Student: The target is a TIGR01212 family radical SAM protein: MRTLYDEALAEEDVIGLSIGTRPDCLAPETIALLKEYSQKYHVWLELGLQSVHDKTLQLINRGHNFQQFLDAVRACAGGSLNICVHIIIGLPGESDKDVLQTAQSIAALPINGIKIHSLLALEGTTLGEMYKKESIKLISKEKYVSLVADVLEILPSTMVIQRLTADGYRDIFLAPGWAMNKLDVLNSINKELERRDSYQGKHYR

The starting nanobody, numbered sequentially along its chain, is: EVQLVESGGGLVQTGDSLRLSCAASGSIFSSLAVAWFRQAPGKQRELVARVDSKGETTYADFAKVRFTISRDTAKQTVYLQMSSLRPEDTAVYYCAVADFTHPYWGQGTQVTVSS

Backbone model:
């Protein structure tokens, strides 16, 4: 672990480190190491939360629950370490209210950044098989854009929005087709905020 | 952390058989689907075969007749038995454990089929 981090930071022009992991995979010694490095470098820890709803996390076979995410955030907070959370909009069984509850929970936590994208059907995954069998409905672009705008309004204006679109997986991508047009999705979100005369944090307390 | 280790690749001749193995550590291996993918030079990764936790299998069309995926739960190992190999089967073969939404890849094992 330390050797890998040292090699990454030894590269010329590297000014920081970004590490992605699941909440249940974050050992106390790893947290301590990341906090040590954060005193000298700009360190981002990305936690793959997906949703705050344990029923949803169980359905999608995440190896963690929301309490484990909270424990990870508490263990990492209070220093120079920057915390980024990753969530998925359009998870099976989640309503608009469920998505907003996830955003509200995140807004109340000491989290510095967020990555958001829609649910993707990928080849080889359980969701991919369900999509091919027509046993699951994926979120529409219009609904995604509307929900992202709702989420951005709730999040504090100081939270860094690191991503609003899907990234990677092009070679195994199945659906939804609109998700691969990243520029169109970003433009649609901006247009929706303009239509609402709205901005990030407008509804943040 | 789950670690996937593929083995069994190598150089073979057209018509030969080869058995690939995928071994994993960690308890989630037995509860998730396991898939084999392959990537030929300059091409996208493509699914070869998938076996879920209940033992149900899915095959790509090119694999249905010549390849068999199987799971040994006791050894936490998944196998890909490949027969009647052809030069077009030349690729890096990846084992993947797939959660509901995302695959997690092994390092890959090279299979080269000479004419």
């Amino acid at each position: 672990m330390r050797t890998l981090y040292d090699e990454a930071l030894a590269e010329e022009d590297v000014i920081g480190l970004s590490i992605g992991t699941r909440p249940d995979c974050l050992a106390p010694e790893t947290i301590a190491l990341l906090k040590e490095y954060s005193q000298k470098y700009h360190v981002w820890l990305e936690l793959g939360l997906q949703s705050v709803h344990d029923k949803t996390l169980q359905l999608i076979n995440r190896g963690h629950n929301f309490q484990q995410f909270l424990d990870a955030v508490r263990a990492c907070a209070g220093g120079s370490l920057n915390i980024c959370v990753h969530i998925i909009i359009g998870l099976p069984g989640e309503s608009d209210k469920d998505v907003l509850q996830t955003a509200q929970s995140i807004a109340a936590l000491p989290i510095n950044g967020i990555k958001i994208h829609s649910l993707l059907a990928l080849e080889g995954t359980t969701l991919g098989e369900m999509y091919k069998k027509e046993s699951i409905k994926l979120i529409s672009k219009e609904k995604y854009v509307s929900l992202v705008a709702d989420v951005l309004e709730i999040l504090p204006s100081t939270m860094v929005i690191q991503r609003l679109t899907a990234d990677g997986y092009r070679d195994i991508f199945l659906a939804p087709g609109w998700a691969m047009n990243k520029l169109d999705v970003l433009n649609s979100i901006n247009k929706e905020l303009e239509r609402r005369d709205s901005y990030q944090g407008k509804h943040y307390r | 952390e789950v670690q996937l280790v593929e083995s069994g690749g190598g150089l073979v001749q057209t018509g030969d058989s080869l058995r690939l193995s995928c071994a994993a550590s960690g308890s989630i291996f037995s509860s998730l689907a396991v898939a084999w993918f392959r990537q030929a030079p300059g091409k996208q990764r493509e699914l070869v075969a998938r076996v879920d936790s209940k033992g149900e299998t899915t095959y790509a069309d090119f694999a249905k007749v010549r390849f068999t995926i199987s799971r040994d739960t006791a050894k936490q190992t998944v196998y890909l038995q490949m027969s009647s190999l052809r030069p077009e089967d030349t690729a890096v073969y990846y084992c993947a454990v797939a959660d509901f939404t995302h695959p997690y890849w092994g390092q890959g094992t090279q299979v080269t089929v000479s004419s």

Tutor: Every structure and every effect on binding here comes from computed models of the complex, not from measurement.

Student: What does R50S+F100L do to the nanobody?

Tutor: It causes a large predicted loss. In the parent, R50 in CDR2 hydrogen-bonds to the target's G124 backbone and T126, while F100 in CDR3 rests against target residues including I60, P92 and L127. The variant cannot be placed reliably, and this step cannot separate the two changes.

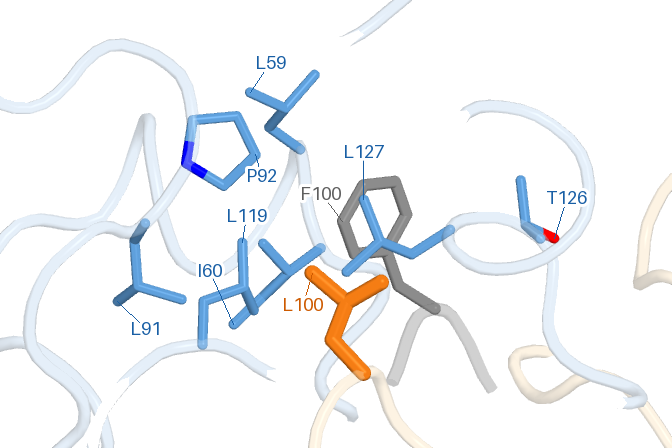
F100L near target I60, P92 and L127, with the old side chain gray, the new one orange and target residues blue. Dashes in these pictures mark polar contacts in a single prediction; some don't hold up in repeat predictions, and the text doesn't count them.

Student: And R50N alone?

Tutor: Again a large predicted loss, with no dependable binding geometry. Asparagine is probably too short to replace arginine against target G124 and E129.

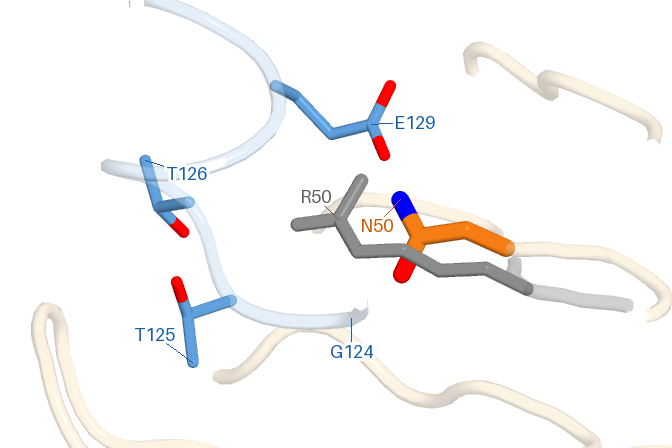
R50N beside target G124, T126 and E129.

Student: What about R50F+D99Y?

Tutor: Predicted binding is about unchanged, so the parent stays. F50 lacks arginine's hydrogen bonds but covers target G124, T125 and E129, suggesting that reach matters more than charge. Y99 gives up a salt bridge to target R62 for glancing contacts. The changes could offset each other.

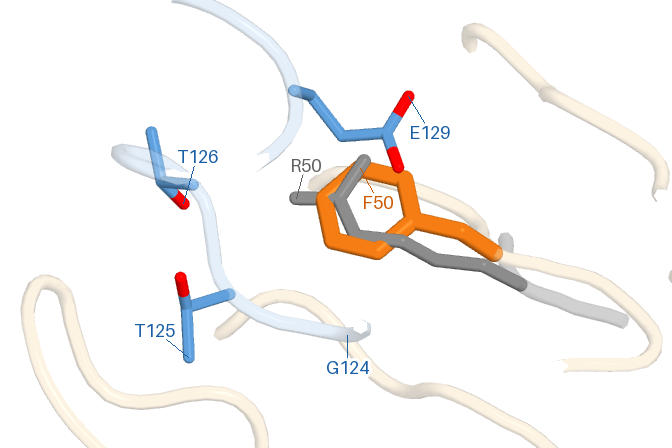
R50F beside target G124, T125 and E129.

Student: How does L32Y fare?

Tutor: The prediction hardly moves. Leucine at this CDR1 position only grazes target N61, and tyrosine merely brushes target R22 as well.

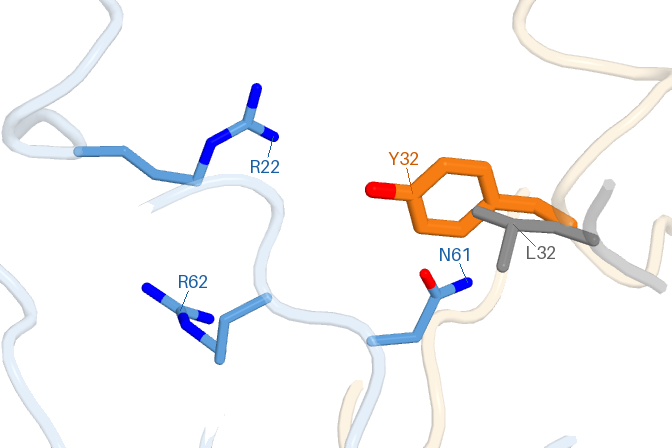
L32Y near target R22, N61 and R62.

Student: What happens with F100A?

Tutor: It comes out level with the parent. Alanine loses packing against target P92, T126 and M130, but keeps the backbone hydrogen bond to target L127 and adds others to I60 and T125. These may compensate for the missing ring.

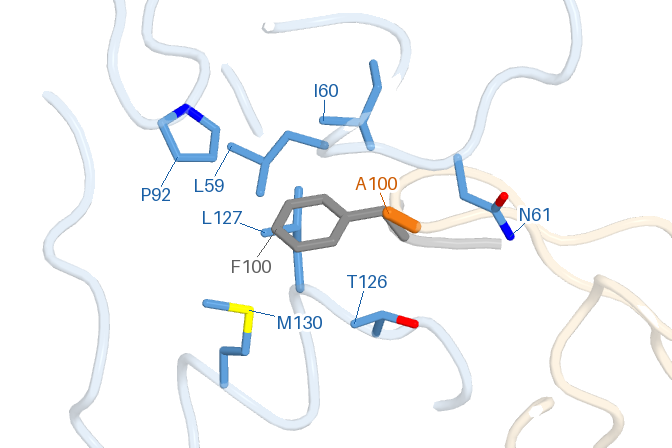
F100A among target I60, P92, L127 and M130.

Student: And A98M?

Tutor: That is a predicted gain, and M98 enters the parent. Alanine at this CDR3 position touches target T125, whereas methionine also reaches G124. Its longer, flexible side chain plausibly fits more closely against that loop.

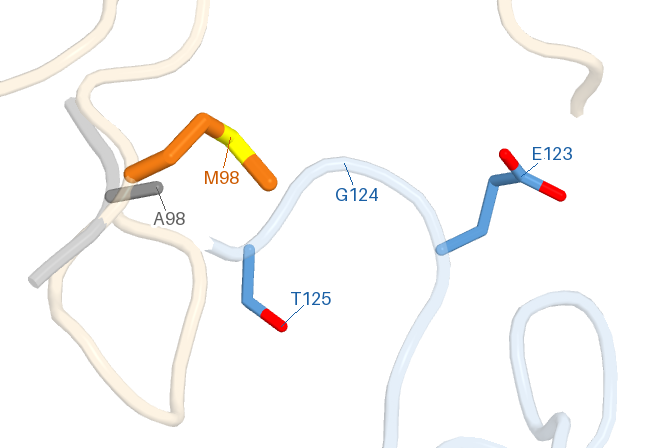
A98M beside target E123, G124 and T125.

Student: What does S31Y+M98S give?

Tutor: A large predicted loss. Serine retains contact with target T125 but loses G124, while binder position 31 in CDR1 skims target N61 either way. Shortening residue 98 is the likelier cause, though it is not isolated here.

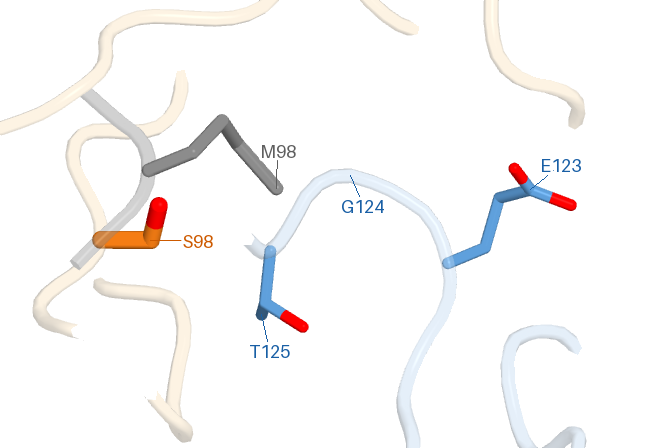
M98S beside target E123, G124 and T125.

Student: How about R50Q?

Tutor: The predicted loss is large, and the model finds no trustworthy arrangement. Glutamine can form hydrogen bonds, but apparently lacks the reach or broad surface that arginine offers target G124 and E129.

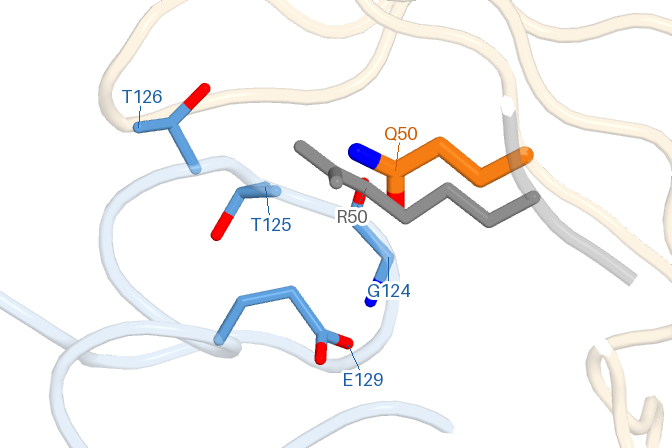
R50Q near target G124, T126 and E129.

Student: What comes of F100Y+T101I?

Tutor: The pair brings a predicted gain, and both are carried forward. Y100 keeps most of phenylalanine's packing and adds a backbone hydrogen bond to target T126. I101 settles against target L119 and L127, which threonine only skirted. A nonpolar side chain should suit those leucines, but neither change can take sole credit.

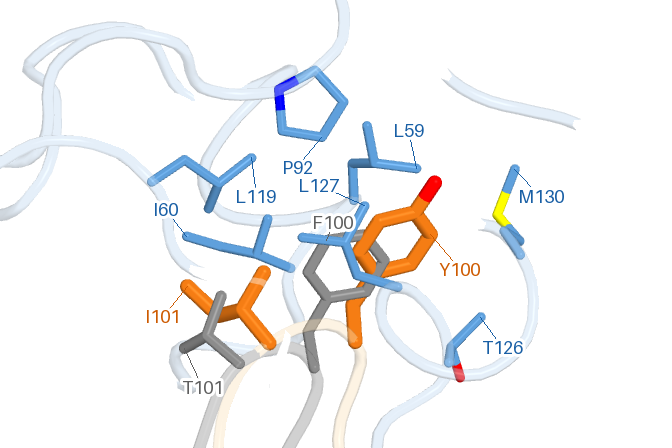
F100Y+T101I among target I60, L119, T126 and L127.

Student: And D99I?

Tutor: It produces a large predicted loss. In this parent, D99 in CDR3 has only faint contacts and no salt bridge. Isoleucine leans on target N61, and binder Y100 gains a backbone hydrogen bond to that residue, so the contacts do not explain the loss.

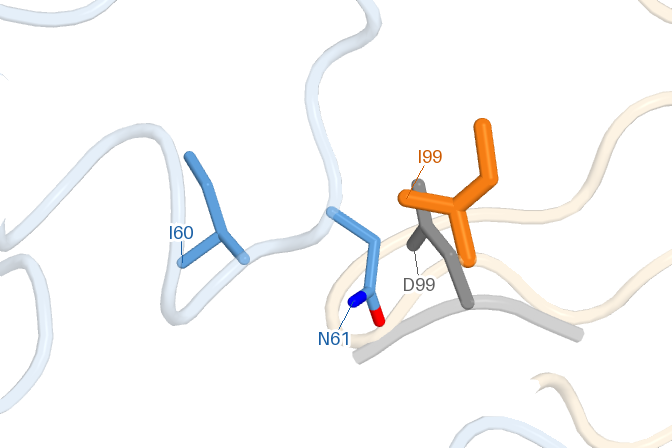
D99I beside target I60 and N61.

Student: What does P103L do?

Tutor: Here too the predicted loss is large. Proline in CDR3 lies against target Y169 and I172. Leucine keeps I172 and picks up target L122 and T125, but both it and binder H102 lose Y169. Proline's rigid ring may hold the loop in the shape that meets this tyrosine.

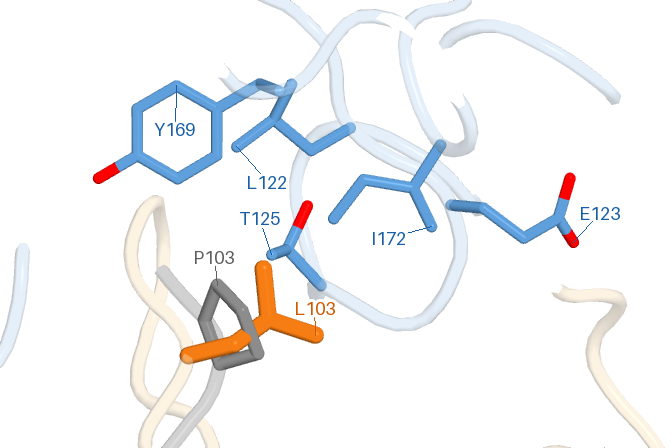
P103L among target L122, T125, Y169 and I172.

Student: How does Y100V compare?

Tutor: It is a predicted tie, so Y100 stays. Valine gives up packing against target L127 and M130 but preserves the backbone bonds to T126 and L127, while binder D99 gains a hydrogen bond to target N61. As with alanine, the backbone seems more important than the ring.

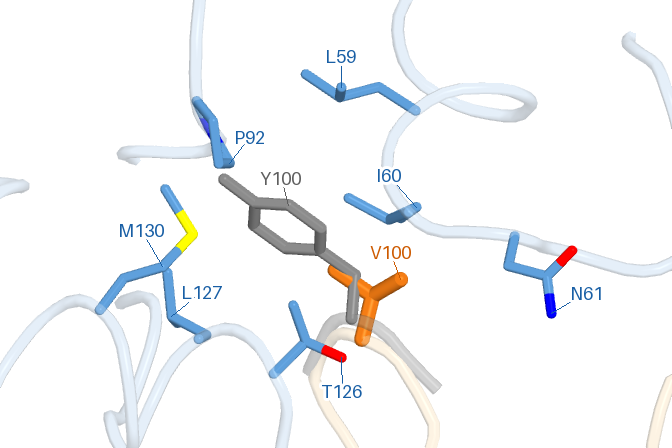
Y100V among target I60, T126, L127 and M130.

Student: What about D99T?

Tutor: A predicted gain makes this the new parent. Like isoleucine, threonine meets target N61, and binder Y100 gains its backbone bond there. Unlike isoleucine, it also forms a backbone hydrogen bond with target T126. Its smaller, polar side chain may let the two main chains align.

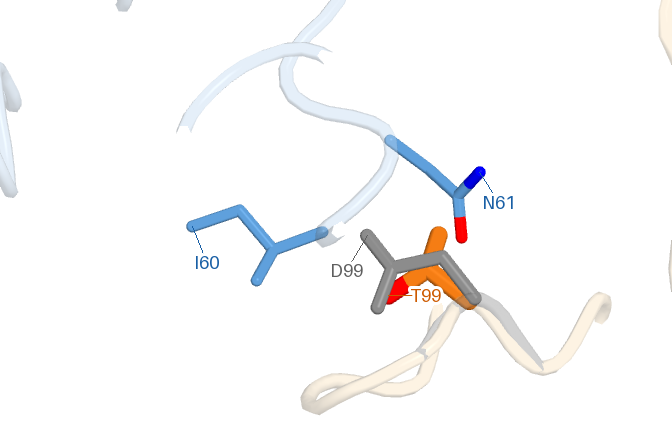
D99T beside target I60 and N61.

Student: And H102Y?

Tutor: No real difference is predicted, and H102 remains in CDR3. Tyrosine keeps histidine's contact with target Y169 and extends to I88 and L122, but touching more surface brings no evident benefit.

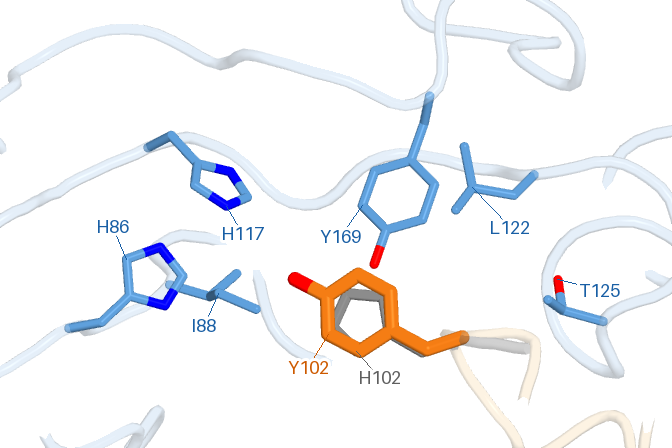
H102Y among target I88, L122 and Y169.

Student: What happens with I101M+Y104N?

Tutor: This step gives a predicted loss. Methionine keeps target I60 and L119 but trades L127 for I88. Further along CDR3, asparagine loses tyrosine's hydrogen bond to target R22 and finds no lasting partner. Either change could be responsible.

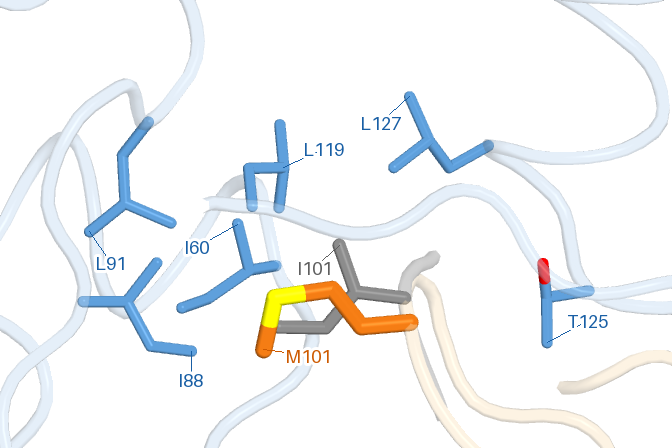
I101M among target I60, I88, L119 and L127.

Student: How does M98E fare?

Tutor: It suffers a large predicted loss. Glutamate still touches target G124 and T125, but the framework contacts shift: binder F37, Q44 and L47 lose target I172, D171 and E123, respectively. New contacts from binder F37 to target G124 and binder P103 to target T125 do not make up for it. Negative charge may be unwelcome near target E123.

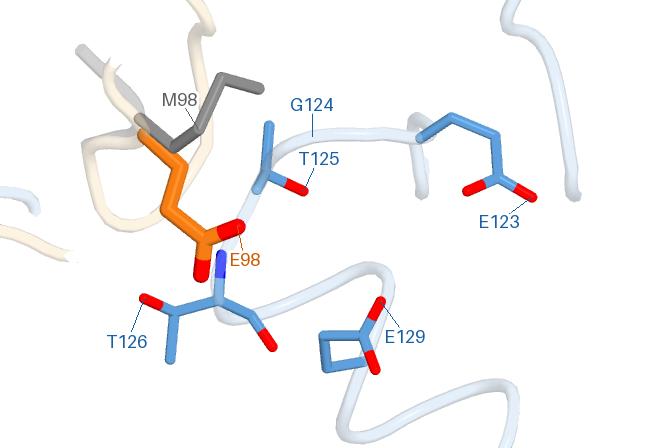
M98E near target E123, G124, T125 and E129.

Student: And S30D?

Tutor: Predicted binding is essentially the same, so the parent stands. Neither serine nor aspartate at this CDR1 position makes consistent contact with the target.

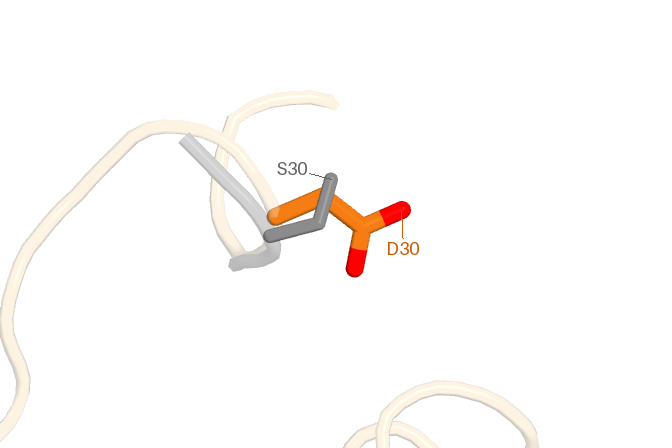
S30D, with no target residue close enough to be drawn.

Student: Which design is best overall?

Tutor: The one carrying A98M+D99T+F100Y+T101I, with a confidently modelled interface and a large predicted gain over the start: EVQLVESGGGLVQTGDSLRLSCAASGSIFSSLAVAWFRQAPGKQRELVARVDSKGETTYADFAKVRFTISRDTAKQTVYLQMSSLRPEDTAVYYCAVMTYIHPYWGQGTQVTVSS

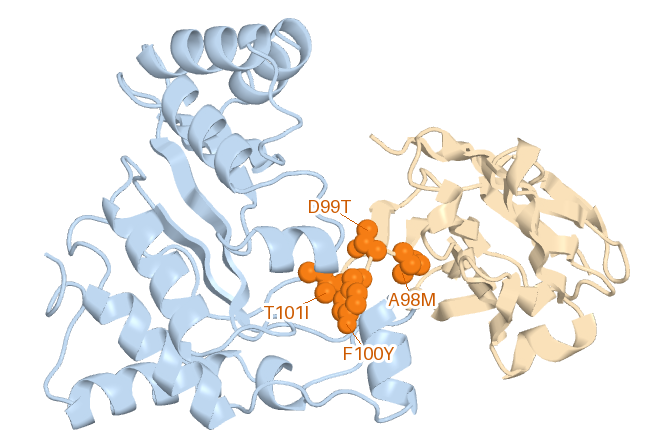
The final complex, with the target pale blue, the binder pale orange and side chains that differ from the start as orange spheres.

Student: What does this target want from a binder?

Tutor: The predictions favor a CDR3 fitted along target G124 to L127. That means a long, uncharged methionine at binder position 98, a small, polar threonine at 99, and backbone hydrogen bonds from 99 and 100. The side chain at 100 has some freedom, while isoleucine at 101, introduced together with Y100, meets the nonpolar patch of target I60, L119 and L127.

Around that core, they favor a large side chain at binder position 50, with arginine best supported, along with P103 against target Y169 and I172, and probably Y104 reaching target R22. The unchanged framework also takes part: binder R45 forms a salt bridge with target D171, and binder F37 and W105 contact target I172.

In the binder, they argue against shorter polar residues at 50, glutamate and probably serine at 98, isoleucine at 99 and leucine at 103.